The target is a Bacteroidota protein containing a co-chaperone DjlA N-terminal domain. Its binding site combines a patch of helical surface with a neighbouring loop rich in acidic residues.

Target sequence: MVVNYQRIYEHAGYLFYAIAAADGAIKDAELSVIKDLINKEWLPLEDSTDEFGTDEAHYILMTFDILMDRGLSADEAFEVFKDYFDTHKGAFTEPVRQKIKLTAAAVARAFAGQNKAESRYLKELKKMVG

The starting design is a 94-residue minibinder: SDPFLAAKAAQKKAVIYDFMKEESGPNPSAARLEELQRQLAQIVREILAHLRRQGRPLTKAVKALLRQIIADREEMGGGDPLIREVEELIAASN

Predicted complex (target, then binder):
């Protein structure tokens, strides 16, 4: 359970960043919405607040913040996720895959109207994770 | 509540953030990554010493923190004696 979870959540952050950045630079208002979506989807519902902040969403959000600061392109971020997934498929369990798909779709919906790049990322994600 | 552990958990998060940022950057410094690994190790030692001095049963929250420390050390490439010490402390609390 503990092994590789940091890397899985880190790379989920690359994917969500790619979708959010597909239209260009992420605006502050959009950033707040995206962070709320990630927290909602990845926060354990029964064990809501960890006294020491050890929930899974933390690693996703750290990665998102790092990529925002660096200004990585959407395509670069997507390729990092794709490469990691392709070489670590067994580590992405079915529950994790479902969360990733749901969150990716929610991030795409948070921006008004889907664009061609977001549609391509979501289509490719569905092929990759089923 | 345990203010010491809360402060150390926050320090741990800051070190992990800096490590992830350096590691994923365009030109990561091996020396900087080693320094951050040493900082994490020191934080872990302080946490362990604190918990041993208390001698109390570990709460669920403290066990979760310790399990995250194991994951942090493995991801930073630190398969080392500290991981074993943390595992032993968790096991002894059951």
């Amino acid at each position: 359970m503990v092994v590789n979870y940091q890397r899985i959540y880190e790379h989920a952050g690359y994917l969500f960043y790619a979708i959010a950045a597909a239209d260009g630079a992420i605006k502050d208002a959009e950033l707040s919405v995206i962070k709320d979506l990630i927290n909602k989807e990845w926060l354990p519902l029964e064990d809501s607040t960890d006294e020491f902040g050890t929930d899974e969403a933390h690693y996703i959000l750290m990665t998102f913040d790092i990529l925002m600061d660096r200004g990585l392109s959407a395509d670069e971020a997507f390729e990092v996720f794709k490469d990691y997934f392709d070489t670590h498929k067994g580590a992405f369990t079915e529950p994790v895959r479902q969360k990733i798909k749901l969150t990716a779709a929610a991030v795409a919906r948070a921006f008004a109207g889907q664009n061609k790049a977001e549609s391509r990322y979501l289509k490719e994600l569905k092929k990759m994770v089923g | 509540s345990d203010p010491f552990l809360a402060a150390k958990a926050a320090q741990k998060k800051a070190v992990i953030y800096d490590f992830m940022k350096e590691e994923s950057g365009p030109n990561p410094s091996a020396a900087r990554l080693e320094e951050l690994q040493r900082q994490l190790a020191q934080i872990v030692r302080e946490i362990l010493a604190h918990l041993r001095r208390q001698g109390r049963p570990l709460t669920k929250a403290v066990k979760a923190l310790l399990r995250q420390i194991i994951a942090d050390r493995e991801e930073m490439g630190g398969g080392d004696p500290l991981i074993r010490e943390v595992e032993e402390l968790i096991a002894a609390s059951n």

The binder meets the site with its first and third helices. Each trial mutates the parent sequence, meaning the best design so far, and is compared with it. All structures and binding effects here are computed, not measured.

Trial 1. In the binder's first helix, Lys13 hydrogen-bonds to the backbone of target Gly53 and rests against His58 and Met62, while Tyr17 lies on target Met62 and Ile66. Does phenylalanine in place of Lys13, with arginine in place of Tyr17, damage binding?

Result: It does; predicted binding suffers. The variant has no reliable modelled pose, and neither mutation can be blamed alone.

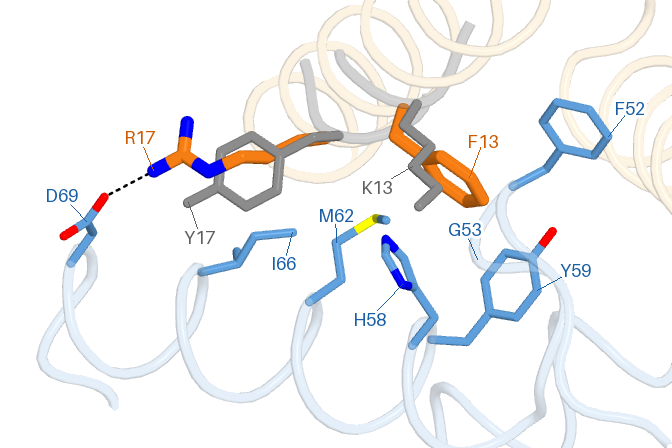
Phenylalanine in place of Lys13 and arginine in place of Tyr17 near target Gly53, Met62 and Ile66, with old side chains gray, new ones orange and target residues blue. The close-ups each come from a single predicted structure, whose polar contacts are dashed; the discussion ignores those that don't recur across predictions.

Trial 2. Binder Ala64, in the third helix, only grazes target Thr54, whereas Lys13 reaches target Gly53, His58 and Met62. Does alanine in place of Lys13, with arginine in place of Ala64, enhance affinity?

Result: No, predicted affinity is diminished. No dependable pose emerges. Losing the lysine is a plausible cause, though this pair cannot establish it.

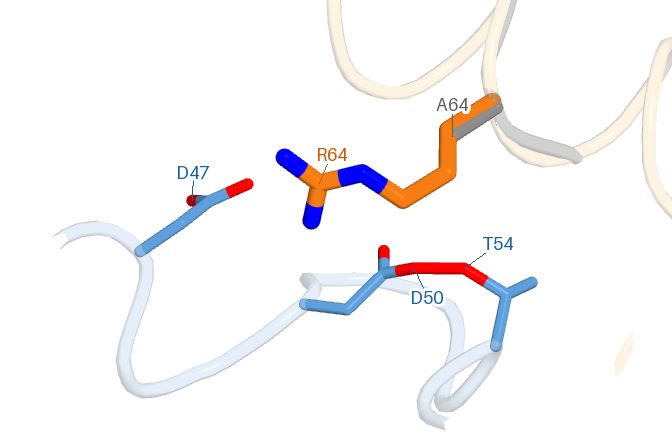
Arginine in place of Ala64, laid onto the parent's pose near target Asp47, Asp50 and Thr54.

Trial 3. Binder Leu5, early in the first helix, leans on Phe52 in the target's loop. What is the expected effect of aspartate in place of Leu5?

Result: Little effect is expected. Aspartate still touches Phe52, but the pose shifts. The binder gains hydrogen bonds to target Glu51 and the Phe52 backbone, while its third helix loses contacts with target Thr54 and Tyr59, perhaps an even trade.

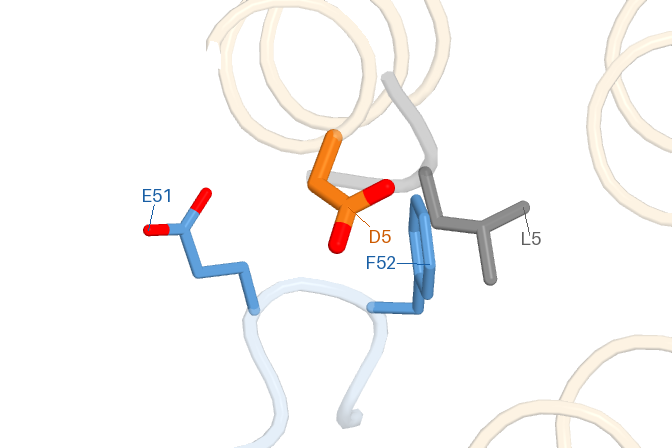
Aspartate in place of Leu5 beside target Glu51 and Phe52, with the old binder laid onto the new pose.

Trial 4. Binder Ser24, in the first helix, hydrogen-bonds to target Arg70 through both backbone and side chain. Could tyrosine in place of Ser24 boost binding?

Result: No, it is predicted to reduce binding. The variant cannot be placed with confidence. A large ring may not fit where serine's small hydroxyl reaches the arginine.

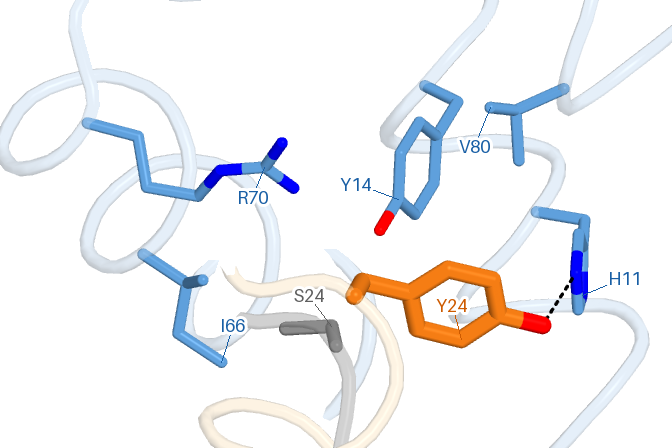
Tyrosine in place of Ser24 near target Tyr14, Ile66 and Arg70.

Trial 5. Binder Lys21, in the first helix, lies against target Ile66 and forms a salt bridge with Asp69. What does arginine in place of Lys21 do to the interaction?

Result: Nothing notable; the modelled interaction holds. Arginine keeps the same contacts, suggesting that either long, positive side chain serves here.

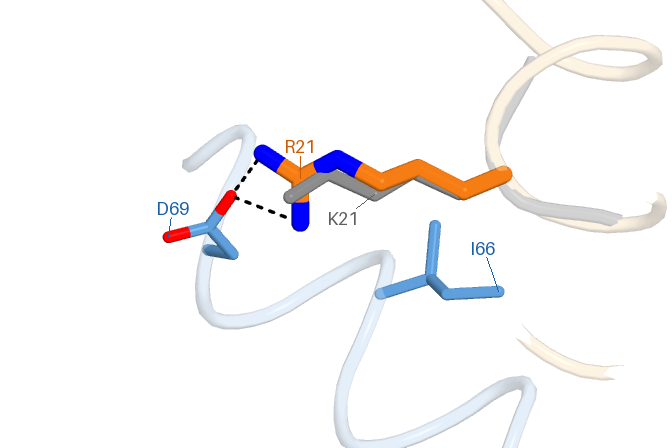
Arginine in place of Lys21 beside target Ile66 and Asp69.

Trial 6. Binder Glu23, in the first helix, and Glu75, in the third, both form salt bridges with target Arg7. Glu23 also sits near the like-charged target Glu10, and Glu75 rests on target Gln6 and Arg7. Does tryptophan in place of Glu23, with glutamine in place of Glu75, strengthen binding?

Result: No, predicted binding stays about the same. Tryptophan hardly reaches Arg7, while glutamine hydrogen-bonds to Gln6 and Glu10. Those bonds, and less repulsion from Glu10, may offset the lost salt bridges.

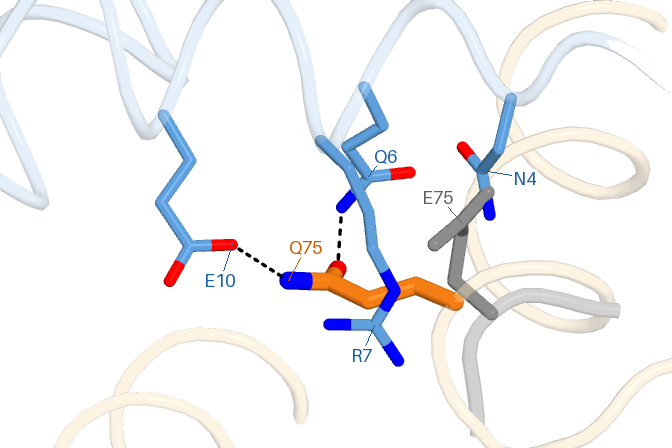
Glutamine in place of Glu75 near target Gln6, Arg7 and Glu10.

Trial 7. The parent sequence is still the starting design, with its Lys13 against target Gly53, His58 and Met62. Does glycine in place of Lys13 damage binding?

Result: It does; computed binding suffers. There is no trustworthy pose, but this time the loss traces to position 13 alone. Glycine removes the side chain and may also destabilize the helix.

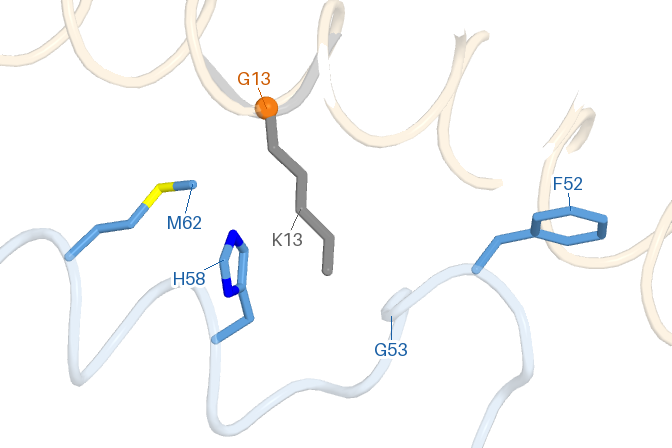
Glycine in place of Lys13, laid onto the parent's pose near target Gly53, His58 and Met62.

Trial 8. In the binder's third helix, Gln68 touches target Thr54 and hydrogen-bonds to Tyr59, while Glu75 pairs with target Arg7. Does glutamate in place of Gln68, with arginine in place of Glu75, enhance affinity?

Result: Yes, predicted affinity is greatly enhanced, and both mutations enter the parent sequence. Glu68 hydrogen-bonds to target His58 and the Asp55 backbone. Arg75 forms a salt bridge with target Glu10 and lies along Gln6, Arg7 and Tyr59, despite sharing Arg7's charge. Either set of new contacts could account for the gain.

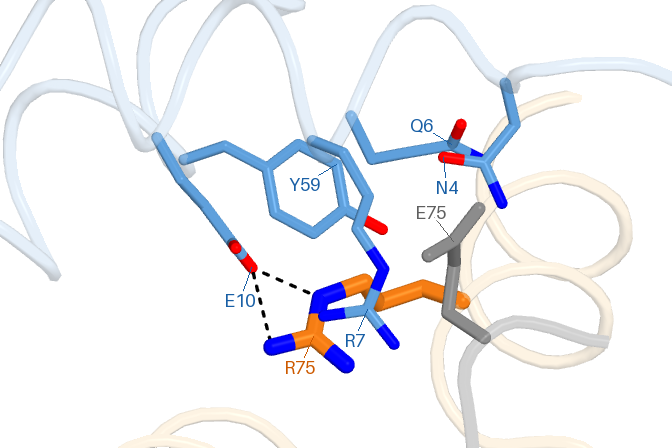
Arginine in place of Glu75 among target Gln6, Arg7, Glu10 and Tyr59.

Trial 9. Binder Arg75 now pairs with target Glu10 while sitting close to the positive Arg7. What is the expected effect of phenylalanine in place of Arg75?

Result: It is expected to diminish binding. The ring rests on target Gln6 and Arg7 but gives up Glu10 and Tyr59. The salt bridge seems to be worth more than relief from the nearby like charge.

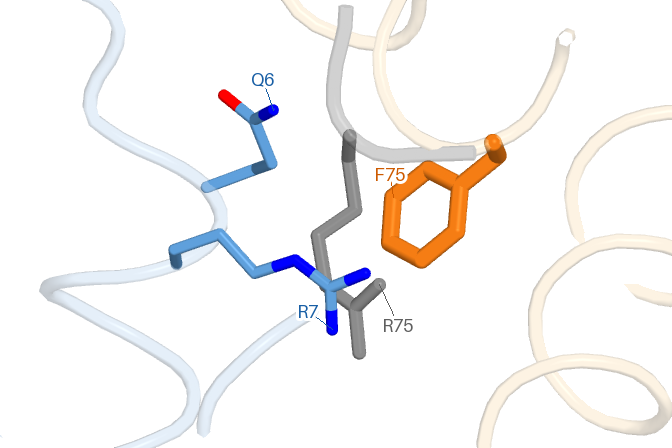
Phenylalanine in place of Arg75 beside target Gln6 and Arg7, with the old binder laid onto the new pose.

Trial 10. Binder Lys21 touches target Ile66, pairs with Asp69 and, in this parent, hydrogen-bonds through its backbone to Arg70. Could methionine in place of Lys21 boost binding?

Result: No, predicted binding falls sharply. Methionine preserves the packing and the backbone bond, but cannot form the salt bridge. Since arginine is tolerated here, positive charge facing Asp69 looks like the important feature.

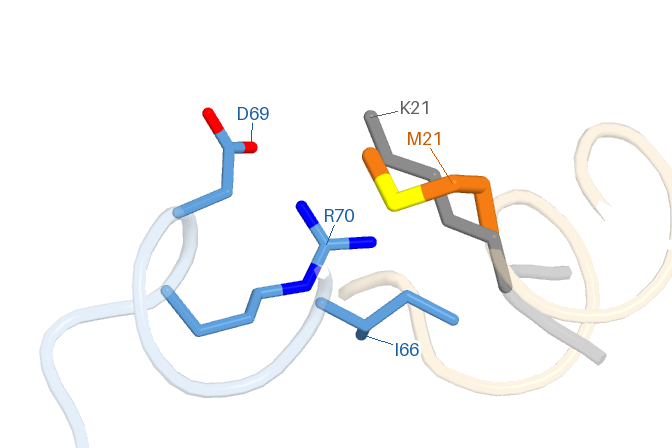
Methionine in place of Lys21 near target Ile66, Asp69 and Arg70.

Trial 11. Binder Asp72, in the third helix, hydrogen-bonds to target Tyr59 through backbone and side chain. What does asparagine in place of Asp72 do to the interaction?

Result: It tightens the modelled interaction and joins the parent sequence. Asparagine hydrogen-bonds to target Gln6 as well as Tyr59. Among other small rearrangements, binder Ile16 meets Tyr59 and binder Tyr17 bonds to target Asp65. Shedding a negative charge near this largely acidic site may be what helps.

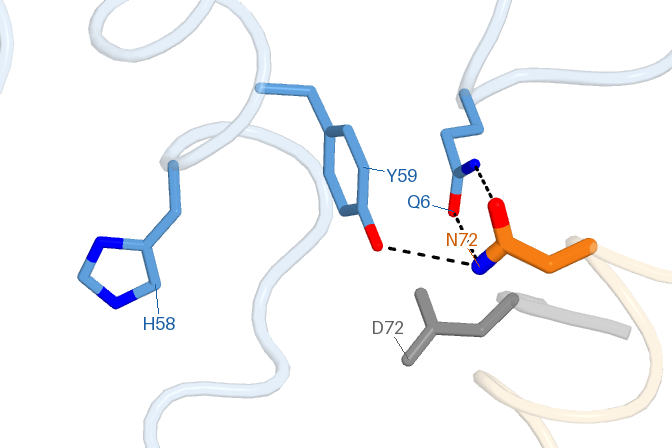
Asparagine in place of Asp72 near target Gln6, His58 and Tyr59.

Trial 12. In the updated parent sequence, Arg75 still pairs with target Glu10 and lies near Arg7. Does phenylalanine in place of Arg75 strengthen binding in this setting?

Result: No, predicted binding gets weaker. The ring again settles against target Gln6 and Arg7, and again that packing appears a poor substitute for the salt bridge.

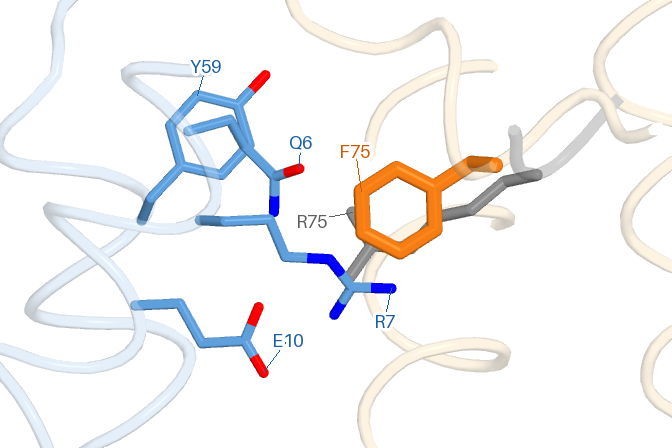
Phenylalanine in place of Arg75 near target Gln6, Arg7, Glu10 and Tyr59.

Trial 13. Binder Asn72 hydrogen-bonds to target Gln6 and Tyr59. Does valine in place of Asn72 damage binding?

Result: It doesn't; computed binding is stable, and the parent sequence keeps asparagine. Valine only brushes those residues and its side chain cannot hydrogen-bond. This suggests that the earlier gain owes more to removing aspartate than to asparagine's bonds.

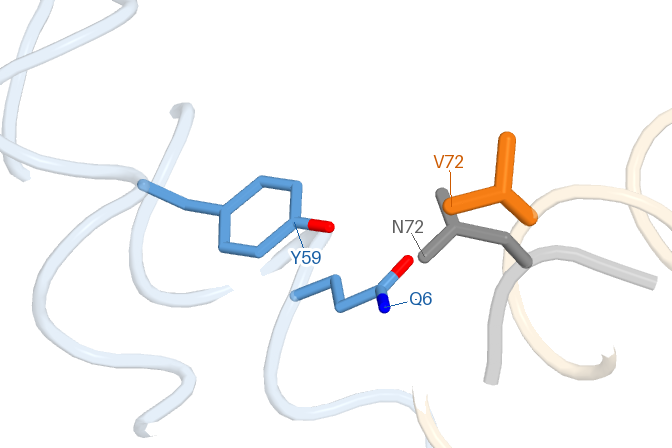
Valine in place of Asn72 beside target Gln6 and Tyr59.

Trial 14. Binder Glu68 now lies against target Thr54 and Tyr59, hydrogen-bonding to the latter. Does valine in place of Glu68 enhance affinity?

Result: No, predicted affinity is diminished. Valine touches the same residues without the hydrogen bond, and some first-helix contacts slip away too. A longer, polar side chain probably suits this spot better.

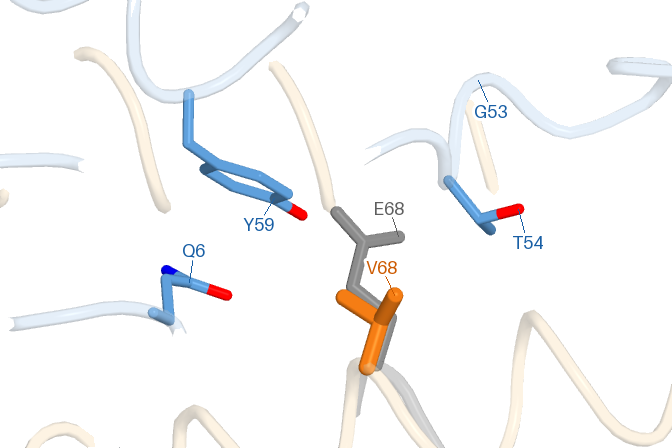
Valine in place of Glu68 near target Thr54 and Tyr59.

Trial 15. Binder Ala6, in the first helix, sits against target Phe52. What is the expected effect of lysine in place of Ala6?

Result: No real effect is expected. Lysine keeps the Phe52 contact and also touches target Glu51, but forms no salt bridge, which may be why it adds little.

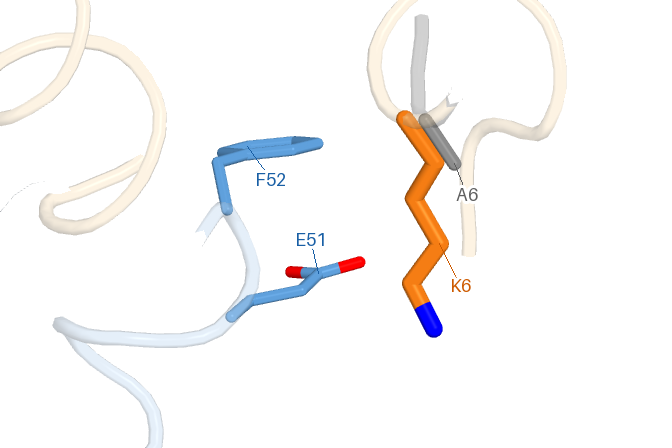
Lysine in place of Ala6 beside target Glu51 and Phe52.

Trial 16. Binder Ala64 makes only glancing contact with Thr49 and Thr54 in the target's loop. Could lysine in place of Ala64 boost binding?

Result: Yes, it is predicted to boost binding, and it is carried into the parent sequence. Lysine forms salt bridges with target Asp47, Asp50 and Asp55, apparently supplying the reach and charge that alanine lacks. In hindsight, the loss in trial 2 more likely reflects the missing Lys13, although arginine is never tested here alone.

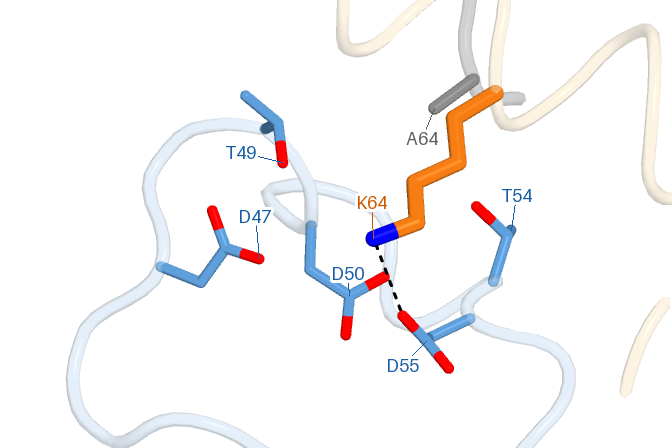
Lysine in place of Ala64 near target Asp47, Asp50 and Asp55.

Trial 17. Ser1, at the binder's tip, just skims target Glu51, while binder Ala6 rests on target Phe52. What does threonine in place of Ser1, with proline in place of Ala6, do to the interaction?

Result: It loosens the predicted interaction. Threonine makes no lasting contact and proline still touches Phe52, so the contacts explain little. Proline may disturb the helix, but its effect is not isolated.

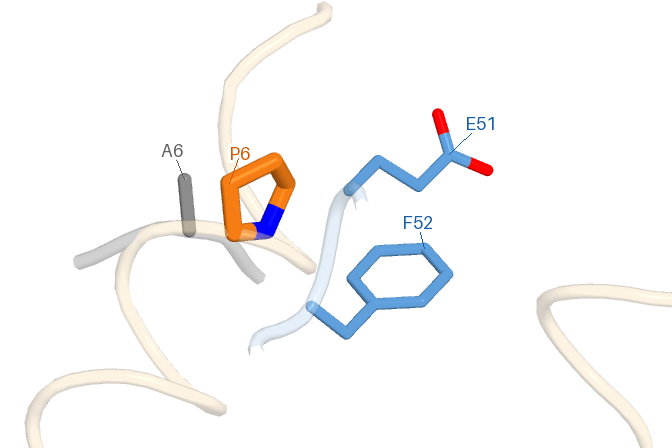
Proline in place of Ala6 beside target Glu51 and Phe52.

Trial 18. Binder Glu23 forms a salt bridge with target Arg7, close to the negative Glu10. Does tyrosine in place of Glu23 strengthen binding?

Result: No, predicted binding gets much weaker. Tyrosine finds no steady partner, and binder Ile16 and Met20 lose contact with target Tyr59. The salt bridge may matter particularly in this parent. Tryptophan is tolerated here in trial 6, but alongside a neutral Gln75, whereas the binder now holds Arg75 near the target's Arg7.

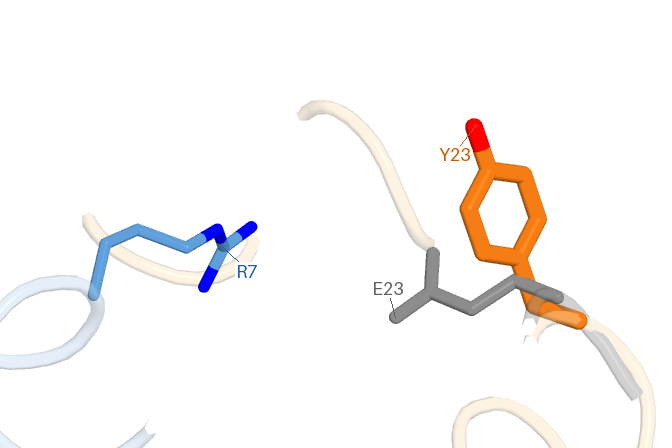
Tyrosine in place of Glu23 near target Arg7.

Trial 19. Binder Ala61, in the third helix, nestles against target Thr49 and Phe52. Does leucine in place of Ala61 damage binding?

Result: It does; predicted binding suffers badly. Leucine touches target Asp50 and Phe52, but farther away binder Lys13 leaves target Met62 and binder Lys21 loses its salt bridge to target Asp69. The extra bulk may lever the binder out of position.

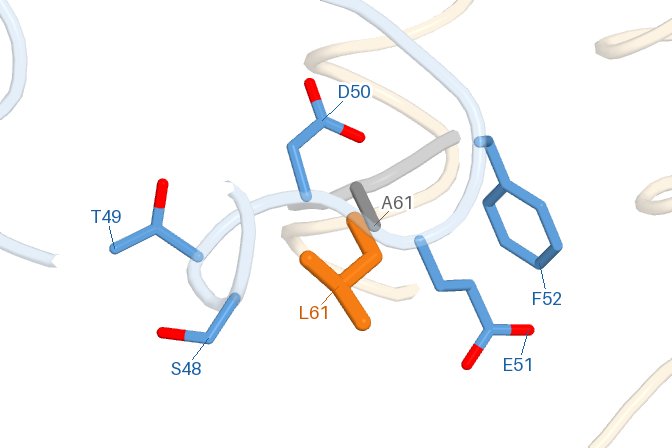
Leucine in place of Ala61 near target Thr49, Asp50 and Phe52.

The best design overall is the one from trial 16, predicted to bind far better than the start. It carries lysine in place of Ala64, glutamate in place of Gln68, asparagine in place of Asp72 and arginine in place of Glu75, all in the third helix.

Final sequence: SDPFLAAKAAQKKAVIYDFMKEESGPNPSAARLEELQRQLAQIVREILAHLRRQGRPLTKAVKKLLREIIANRERMGGGDPLIREVEELIAASN

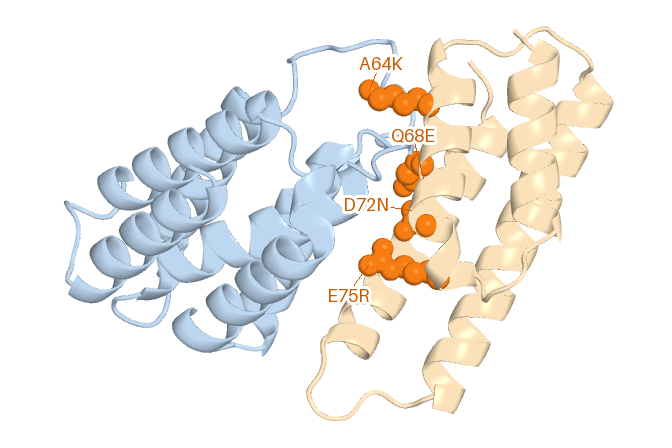
The whole final complex, with the target pale blue, the binder pale orange and side chains that differ from the start as orange spheres.

Against this target, the predictions favor well-placed charges. They call for long, positive side chains at binder position 21 facing target Asp69, at 64 facing the loop's aspartates, and at 75 facing target Glu10. Glutamate suits position 23, opposite target Arg7, and position 68, beside target Thr54 and Tyr59. Position 72 does better uncharged, with either asparagine or valine.

Around those charges, the modelled interface relies on close packing. Binder Leu5, Ala6, Ala9, Ala61, Val62 and Leu65 surround target Phe52, with some freedom at positions 5 and 6. Binder Lys13, Tyr17 and Met20 cover the patch around target Met62 and Ile66, and binder Ser24 bonds to target Arg70. The predictions favor keeping Lys13 and keeping positions 24 and 61 small. They argue against trading the charged side chains at 21, 23, 68 and 75 for hydrophobic or aromatic ones and, more tentatively, against proline early in the first helix.